# Side-chain swaps in a nanobody against a peptidase M15A domain

The target is a peptidase M15A C-terminal domain-containing protein from Chloroflexota.

Target sequence: MQADAEPGATERAQPSGGDAGDSSDLVCRRPVEDYGRVTLNGETLNRRTLGMLETAMALYAGPADLKRVAQGSYTDAVEGSFGTHAGGGAVDLSIRNPAAPAERLYDEVPALLRALRQAGFAAWYRDWDEVFPGSVPHIHAIAVGDAELSPAARRQLDGPAGYFRGFNGLPLDPPVADAWGGPLVCPWMAEPVVDRGRR

Starting nanobody, numbered sequentially like the target: QVQLVESGGGLVQPGGSLRLSCVDSRSILSKYTSNWYRQAPGKERELVAALSDEGITKYADSVKGRFTISRDNAKNTVYLQMRDLKPEDTAVYYCNLLDGETFKALPWGQGTQVTVSS

Predicted starting complex, target first:
Amino acid sequence: MQADAEPGATERAQPSGGDAGDSSDLVCRRPVEDYGRVTLNGETLNRRTLGMLETAMALYAGPADLKRVAQGSYTDAVEGSFGTHAGGGAVDLSIRNPAAPAERLYDEVPALLRALRQAGFAAWYRDWDEVFPGSVPHIHAIAVGDAELSPAARRQLDGPAGYFRGFNGLPLDPPVADAWGGPLVCPWMAEPVVDRGRR
Amino acid sequence: QVQLVESGGGLVQPGGSLRLSCVDSRSILSKYTSNWYRQAPGKERELVAALSDEGITKYADSVKGRFTISRDNAKNTVYLQMRDLKPEDTAVYYCNLLDGETFKALPWGQGTQVTVSS
């Protein structure tokens, strides 16, 4: 004789809606428009991008470190980057395991890209030699809506091979399709940029 | 001061062999992609061979099957074994270490001259 009736009604403490730990509140969260510069892992980016990376980290439950920036913004230091990092919003992220840095976390790439896209980035995995001969695997990400994007970064979003057209952003002919589920369009991405047109 | 030092070049007859070396006393080779480039007079520098930080090798079509890139982490040395050398292999050879995290390269060395002539 078993009485397995669980008193579910008494165990259902009413969780308050809008708990800060609820991941649905983080998906497509509007970024705070703060363009102050910060340094992370020796690289420059703006606070808007940092806040979006922190949102992506909260959405991601794996071992990778989304704040391990391999190449930041406001830089031309890597010639093979097509100028995409010359303005704000663009970052390259390491997929190395923080607990074992010689290891790359290839199996985490789908979850990392999903979290980044949910946080408002265009994001792609770049494989060995894909960017230039000798280049290494990483994630390339662009903060959508960043008012300080370089022209090259804007082309990777909206150009003929752009993220919002379902492509991988690289200037190839024919364009290469996005392999990671296509663009995620957050509601705030359809709104006008605050400092539009610089009058 | 960090410097890459290439050595092992020289004058050799067609069909001969040479082994180039590239030493960097300050680097941990396992964190770098190791590359060999060459530049012939009047030509642009071209990639000849690459060895990734994960051990993946890649070669220019013109040298596949004749050249082998390798490294010895204990000696901080990258090698290019060249066999069946041809006159078109005549060039100054440079090694290059590219950081596998940041894509930034160490400064170029002076290179080593390889001359293939009868």

Every structure and every effect on binding here is a computed prediction, not a measurement.

## Thr33→His

Thr33→His: keep or toss?

Prediction: Either; binding is about the same, and the starting design remains the current lead. In the binder's CDR1, Thr33 only grazes the target's Trp128, Gly134 and Val136. Histidine rests against them and hydrogen-bonds to the Gly134 backbone. The closer fit brings no clear gain, and the contacts do not show why.

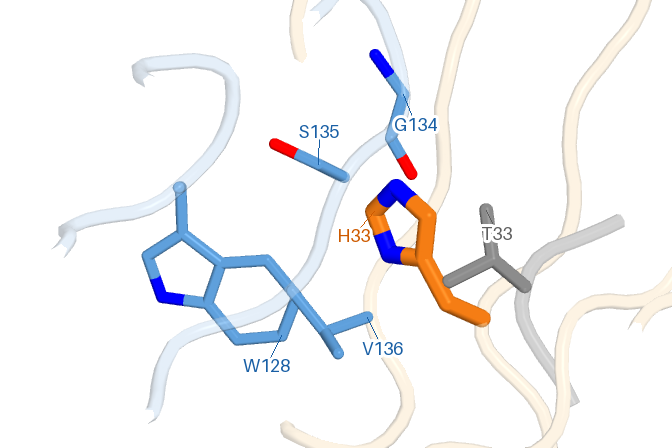
Thr33→His, with the old side chain gray, the new one orange, and the target's Trp128, Gly134, Ser135 and Val136 blue. The close-ups each come from a single predicted structure, whose polar contacts are dashed; the discussion ignores those that don't recur across predictions.

## Leu98→Val + Phe103→Leu

What does Leu98→Val + Phe103→Leu do to binding?

Prediction: It leaves binding about unchanged, and neither CDR3 swap is kept. Leu98 lies against the target's Phe132, whereas the shorter valine only brushes Gly134 and Val136. Leu103 meets the same target residues as phenylalanine: Val78, Asp92, Val136 and His138. This pocket may accept a nonpolar side chain without a ring, although the swaps could offset each other.

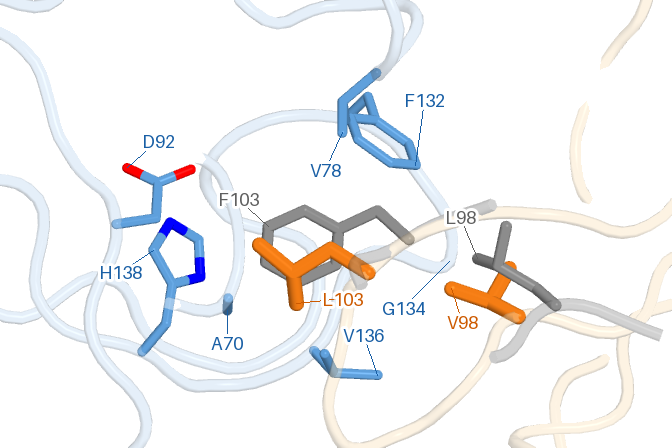
Leu98→Val + Phe103→Leu near the target's Phe132, Val136 and His138.

## Asp53→Tyr

Is Asp53→Tyr a help, a hindrance, or neither?

Prediction: A hindrance to binding, so it is dropped. Asp53, in CDR2, forms salt bridges with the target's Arg96 and Arg104. The mutant cannot be placed reliably on the target, probably because a bulky, neutral ring cannot supply the negative charge that suits these arginines.

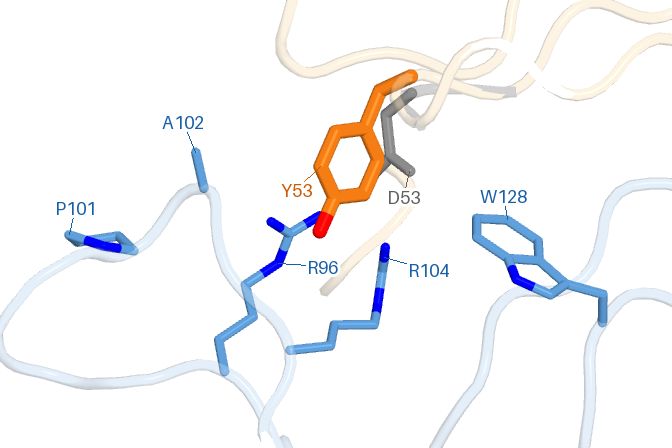
Asp53→Tyr, overlaid on the earlier design's pose, with the target's Arg96 and Arg104.

## Leu98→Ile

Does the Leu98→Ile mutant retain less affinity than the current lead?

Prediction: No, it holds more and becomes the current lead. Isoleucine keeps leucine's contact with the target's Phe132 and adds Gly134, while the binder's Thr33, Ala50 and Lys58 settle against the target's Trp128. Branching nearer the backbone may fit this loop better. The gain comes even though the binder's Lys104 loses its salt bridge to the target's Glu43.

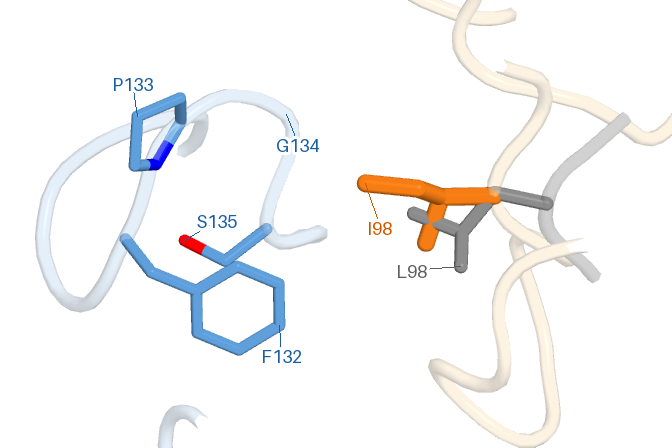
Leu98→Ile beside the target's Phe132, Pro133, Gly134 and Ser135.

## Leu51→Pro + Ile98→Val

Should we prioritize Leu51→Pro + Ile98→Val?

Prediction: No; binding falls steeply, and no dependable binding pose emerges. In the current lead, Leu51 of CDR2 skims the target's Trp128, and Ile98 contacts Phe132 and Gly134. Proline could distort the binder's backbone, and valine has less reach. Valine was tolerated in an earlier pair, which casts suspicion on proline without isolating it.

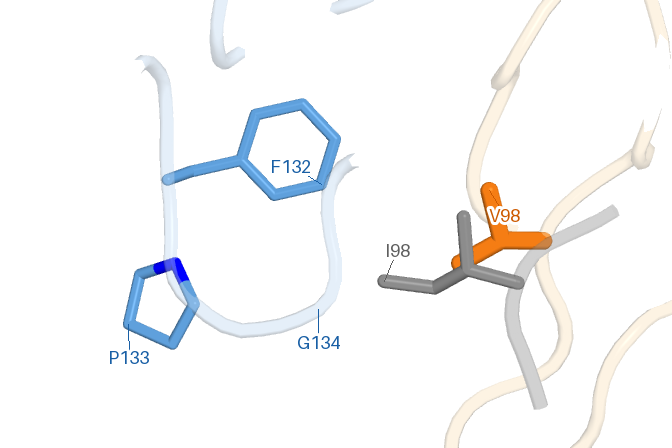
The Ile98→Val swap beside the target's Phe132, Pro133 and Gly134.

## Lys58→Glu + Phe103→Tyr + Lys104→Arg

Does Lys58→Glu + Phe103→Tyr + Lys104→Arg make a better binder?

Prediction: No, a far worse one, with no trustworthy placement. Lys58 lies on the target's Trp128 and pairs with Asp129, which glutamate would be expected to repel. Tyrosine adds a hydroxyl where Phe103 nestles among the target's Ala70, Val78, Asp92, Val136 and His138. The binder's Lys104 only grazes the target's Ala77. This mutant cannot apportion the blame.

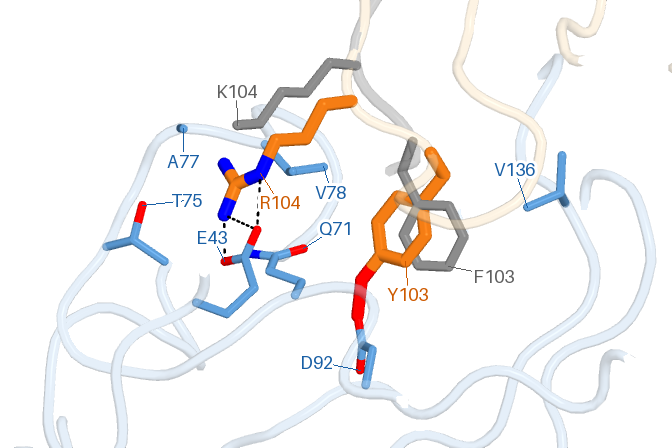
Phe103→Tyr + Lys104→Arg near the target's Glu43, Ala77, Val78, Asp92 and Val136.

## Thr33→Trp

Thr33→Trp: keep or toss?

Prediction: Keep; binding improves greatly, making this the current lead. By now Thr33 contacts the target's Trp128 and Gly134 and hydrogen-bonds to the Gly134 backbone. Tryptophan preserves all this and extends to Val136 and Pro137. The binder's Asn35 and Tyr37 gain hydrogen bonds to the target's backbone at Gly134 and Pro133, respectively. The broad ring seems to seat this loop well, although the binder's Ala50, Ser52 and Ile56 lose touch with Trp128.

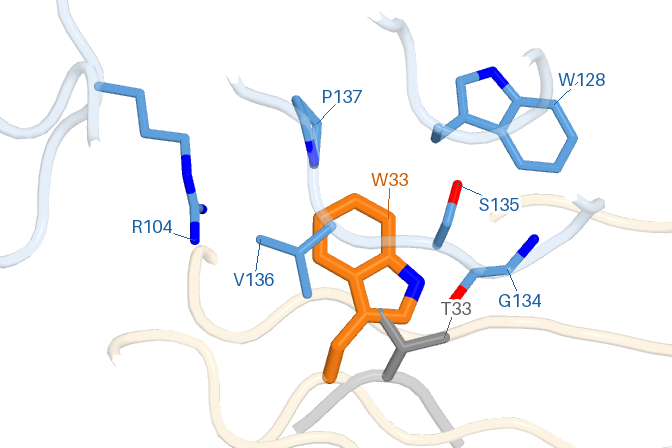
Thr33→Trp among the target's Trp128, Gly134, Val136 and Pro137.

## Trp33→His

What does Trp33→His do to binding?

Prediction: It impairs binding severely, so tryptophan stays. Histidine still touches the target's Trp128, Gly134 and Val136 and keeps the backbone hydrogen bond, but falls short of Pro137. The binder's Asn35 and Leu47 also let go of Gly134. Since histidine was no better than threonine either, tryptophan's larger surface probably matters more than that hydrogen bond alone.

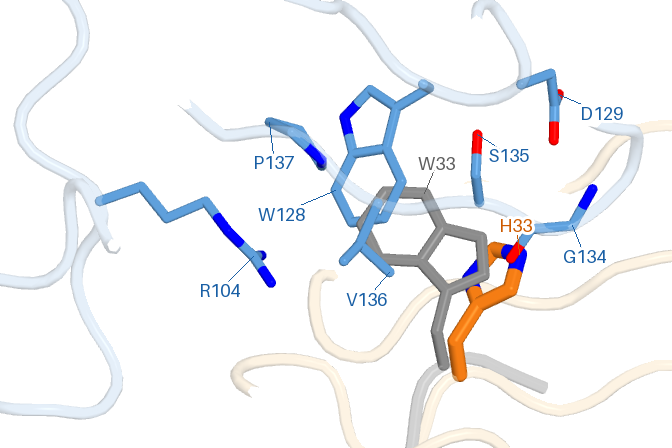
Trp33→His among the target's Trp128, Gly134, Val136 and Pro137.

## Lys104→Tyr

Is Lys104→Tyr a help, a hindrance, or neither?

Prediction: A large hindrance to binding, and it is set aside. In the current lead, the binder's Lys104 again pairs with the target's Glu43. Tyrosine trades that for contact with Ala77 and Val78, while the binder's Trp33 and Asn35 lose contact with the target's Gly134. Because the salt bridge vanished harmlessly before, this wider disturbance may be the greater cost.

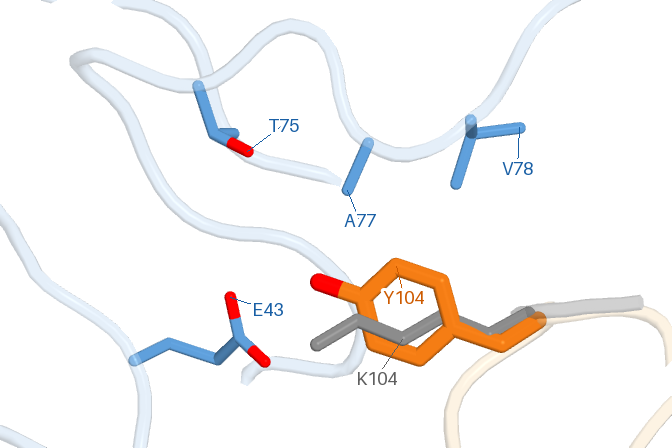
Lys104→Tyr near the target's Glu43, Thr75, Ala77 and Val78.

## Asp53→Gln

Does the Asp53→Gln mutant retain less affinity than the current lead?

Prediction: Yes, far less, and its position on the target is uncertain. Glutamine can hydrogen-bond but cannot reproduce aspartate's salt bridges to the target's Arg96 and Arg104. With both tyrosine and glutamine faring poorly, charge is the likely requirement, and Asp53 stays.

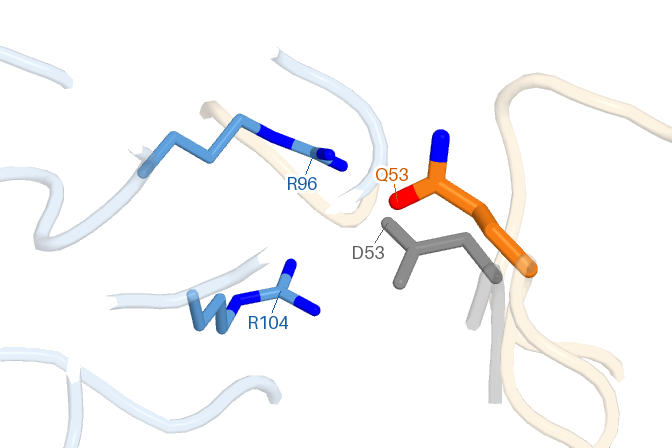
Asp53→Gln, overlaid on the earlier design's pose, with the target's Arg96 and Arg104.

## Gly100→Lys

Should we prioritize Gly100→Lys?

Prediction: No; binding drops sharply, with no reliable pose. Gly100, in CDR3, sits lightly against the target's Arg96, Arg104 and Val136. Lysine would bring a long, positive side chain up to those arginines, so repulsion or crowding is a plausible cause.

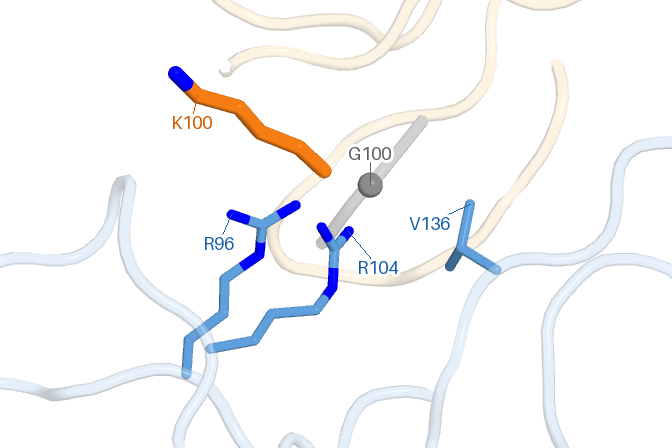
Gly100→Lys near the target's Arg96, Arg104 and Val136.

## Asn35→Leu

Does Asn35→Leu make a better binder?

Prediction: No, a much weaker one that cannot be positioned with confidence. Asn35, in CDR1, rests on the target's Gly134 and hydrogen-bonds to its backbone. Leucine is similar in size but has no amide, so it would probably leave that backbone group without a partner.

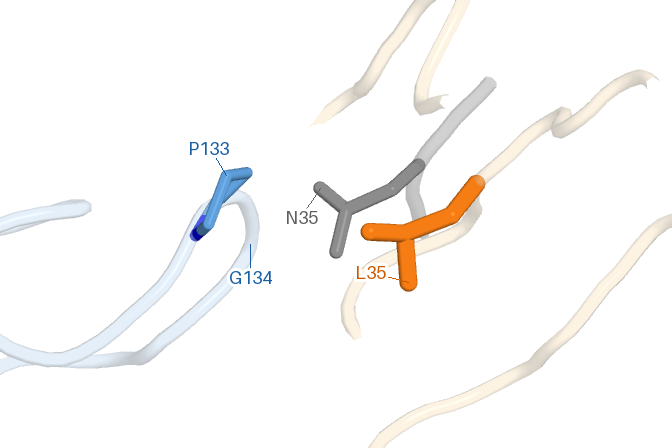
Asn35→Leu beside the target's Pro133 and Gly134.

## Glu101→Gly

Glu101→Gly: keep or toss?

Prediction: Toss; binding worsens greatly, and no credible pose is found. The binder's Glu101, in CDR3, forms salt bridges with the target's Arg68 and Arg96. Glycine removes the charge and may also loosen the loop, either of which could undo the fit.

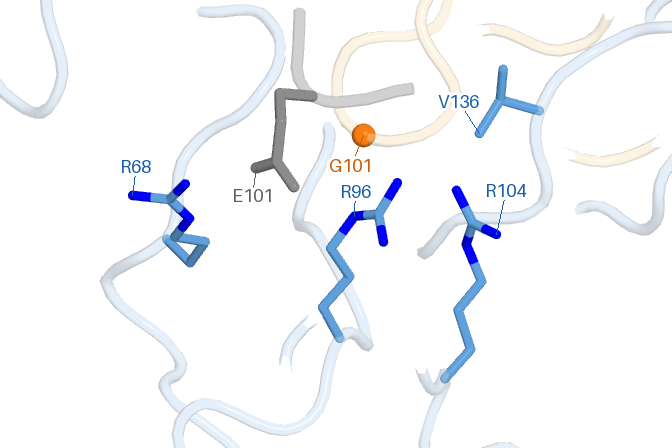
Glu101→Gly, overlaid on the earlier design's pose, with the target's Arg68 and Arg96.

## Phe103→Tyr

What does Phe103→Tyr do to binding on its own?

Prediction: It impairs binding heavily, leaving the pose unresolved. Phe103 fits among the target's Ala70, Asp92, Val136 and His138. Tyrosine adds only a hydroxyl, which suggests that the pocket lacks room or a well-placed partner for it. This swap could have been enough to spoil the earlier mutant that contained it.

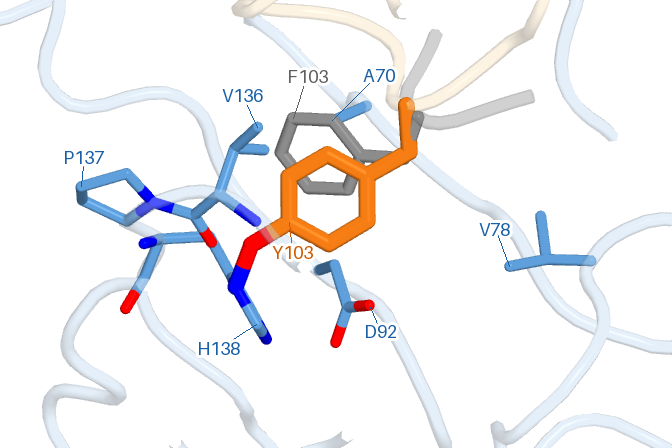
Phe103→Tyr among the target's Ala70, Asp92, Val136 and His138.

## Glu54→Asp + Glu101→Tyr + Phe103→Ile

Is Glu54→Asp + Glu101→Tyr + Phe103→Ile a help, a hindrance, or neither?

Prediction: A major hindrance to binding, and none is kept. Glu54, in CDR2, forms a salt bridge with the target's Arg104 and hydrogen-bonds to its backbone and to Tyr106. The shorter aspartate only skims the target's Ala102 and Arg104. The binder's Tyr101 leans on Arg96 but forfeits the salt bridges, while Ile103 keeps phenylalanine's neighbors. Trp33 and Asn35 also slip off the target's Gly134. The lost polar contacts are likely causes, though no swap is isolated.

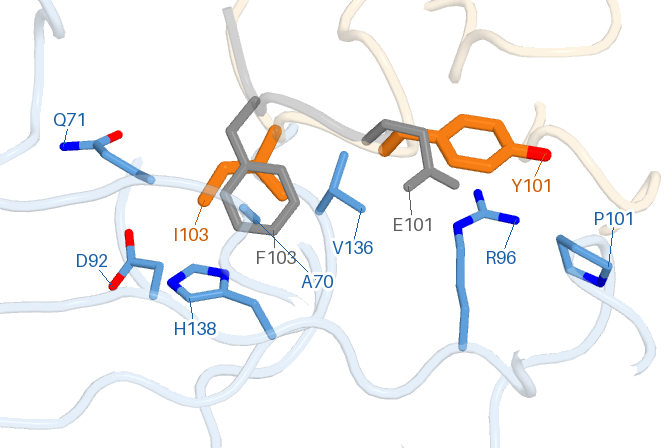
Glu101→Tyr + Phe103→Ile near the target's Ala70, Arg96, Val136 and His138.

## Ile98→Leu + Gly100→Asp + Glu101→Gln

Does the Ile98→Leu + Gly100→Asp + Glu101→Gln mutant retain less affinity than the current lead?

Prediction: Yes, much less, with no convincing placement. Ile98, which touches the target's Phe132 and Val136, reverts to the less favored leucine. Glutamine removes the charge that pairs with the target's Arg68 and Arg96. Aspartate at binder position 100 would put a charge near Arg96 and Arg104, but it does not rescue this combination.

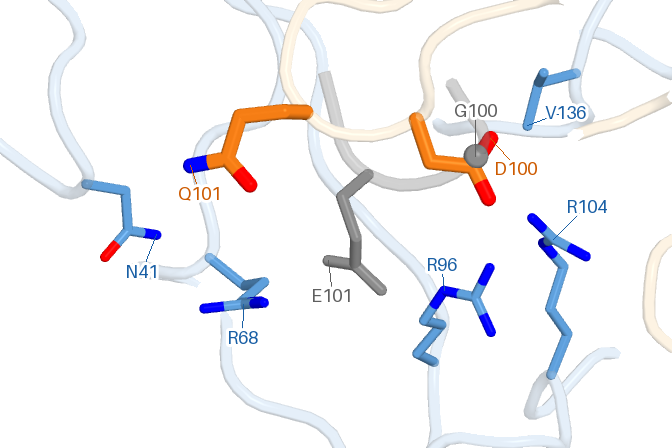
Gly100→Asp + Glu101→Gln, overlaid on the earlier design's pose, with the target's Arg68, Arg96 and Arg104.

## Ile28→Thr + Glu101→Asp

Should we prioritize Ile28→Thr + Glu101→Asp?

Prediction: Yes; binding rises, and this becomes the current lead. Position 28, in CDR1, makes no lasting target contact with either side chain. Asp101 preserves the salt bridges to the target's Arg68 and Arg96 and also lies snugly against Arg96. The shorter acid may fit better, but the gain belongs to the pair.

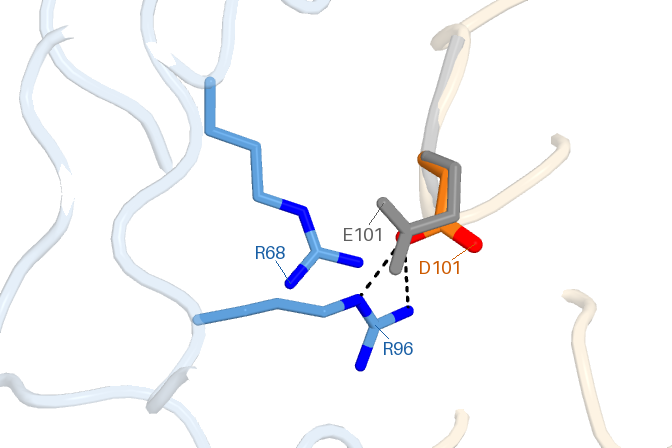
The Glu101→Asp swap beside the target's Arg68 and Arg96.

## Ser34→Thr + Ala50→Leu + Gly100→Val

Does Ser34→Thr + Ala50→Leu + Gly100→Val make a better binder?

Prediction: Yes, and all are carried forward. Position 34, in CDR1, has no stable target contact before or after. In CDR2, Leu50 reaches the target's Trp128, which alanine was missing. Val100 gives up glycine's backbone hydrogen bond to the target's Arg104 and rests against Arg96. The binder's Trp33 and Phe103 gain contact with the target's Arg104 and Gln71, respectively. Added nonpolar surface may explain the gain, though no single swap can claim it.

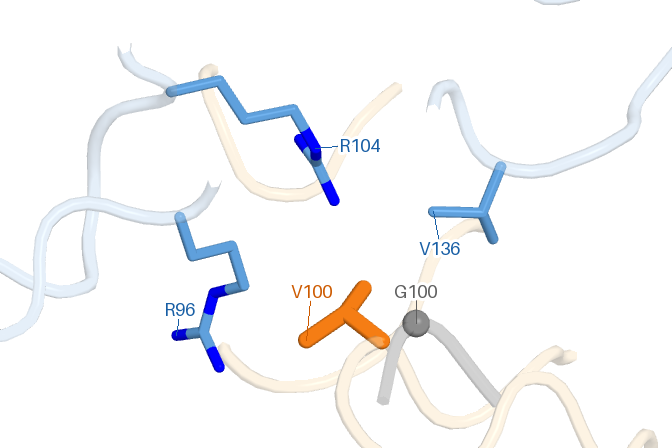
The Gly100→Val swap near the target's Arg96, Arg104 and Val136.

## What this target wants from a binder

The best design carries Ile28→Thr + Thr33→Trp + Ser34→Thr + Ala50→Leu + Leu98→Ile + Gly100→Val + Glu101→Asp. It is predicted to bind far better than the starting nanobody, with a confidently modelled interface.

Final sequence: QVQLVESGGGLVQPGGSLRLSCVDSRSTLSKYWTNWYRQAPGKERELVALLSDEGITKYADSVKGRFTISRDNAKNTVYLQMRDLKPEDTAVYYCNLIDVDTFKALPWGQGTQVTVSS

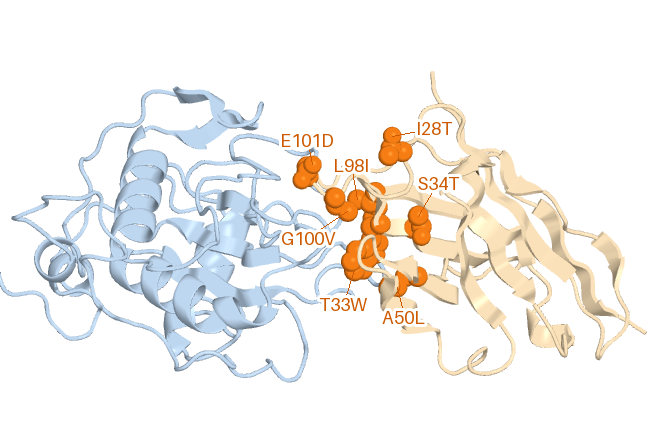
The final complex, with the target pale blue, the binder pale orange, and side chains that differ from the start as orange spheres.

Along the target's loop from Trp128 to Pro137, the predictions favor broad nonpolar contact together with hydrogen bonds to the backbone. The binder's Trp33 gives the largest gain, and Ile98 is preferred to leucine. Leu47, Leu50 and Lys58 help cover the target's Trp128, while Asn35 and Tyr37 bond to the loop's backbone.

Facing the target's Arg68, Arg96 and Arg104, the predictions favor acids: Asp53, Glu54 and an aspartate or glutamate at binder position 101. The evidence for Glu54 rests on its contacts and one combined mutant. Position 100 accommodates glycine or valine. Beside the target's Val136 and His138, binder position 103 suits phenylalanine, and perhaps leucine.

The predictions argue against neutralizing binder positions 53 or 101, shrinking Trp33, replacing Asn35 with leucine, putting lysine at 100, or putting tyrosine at 103 or 104.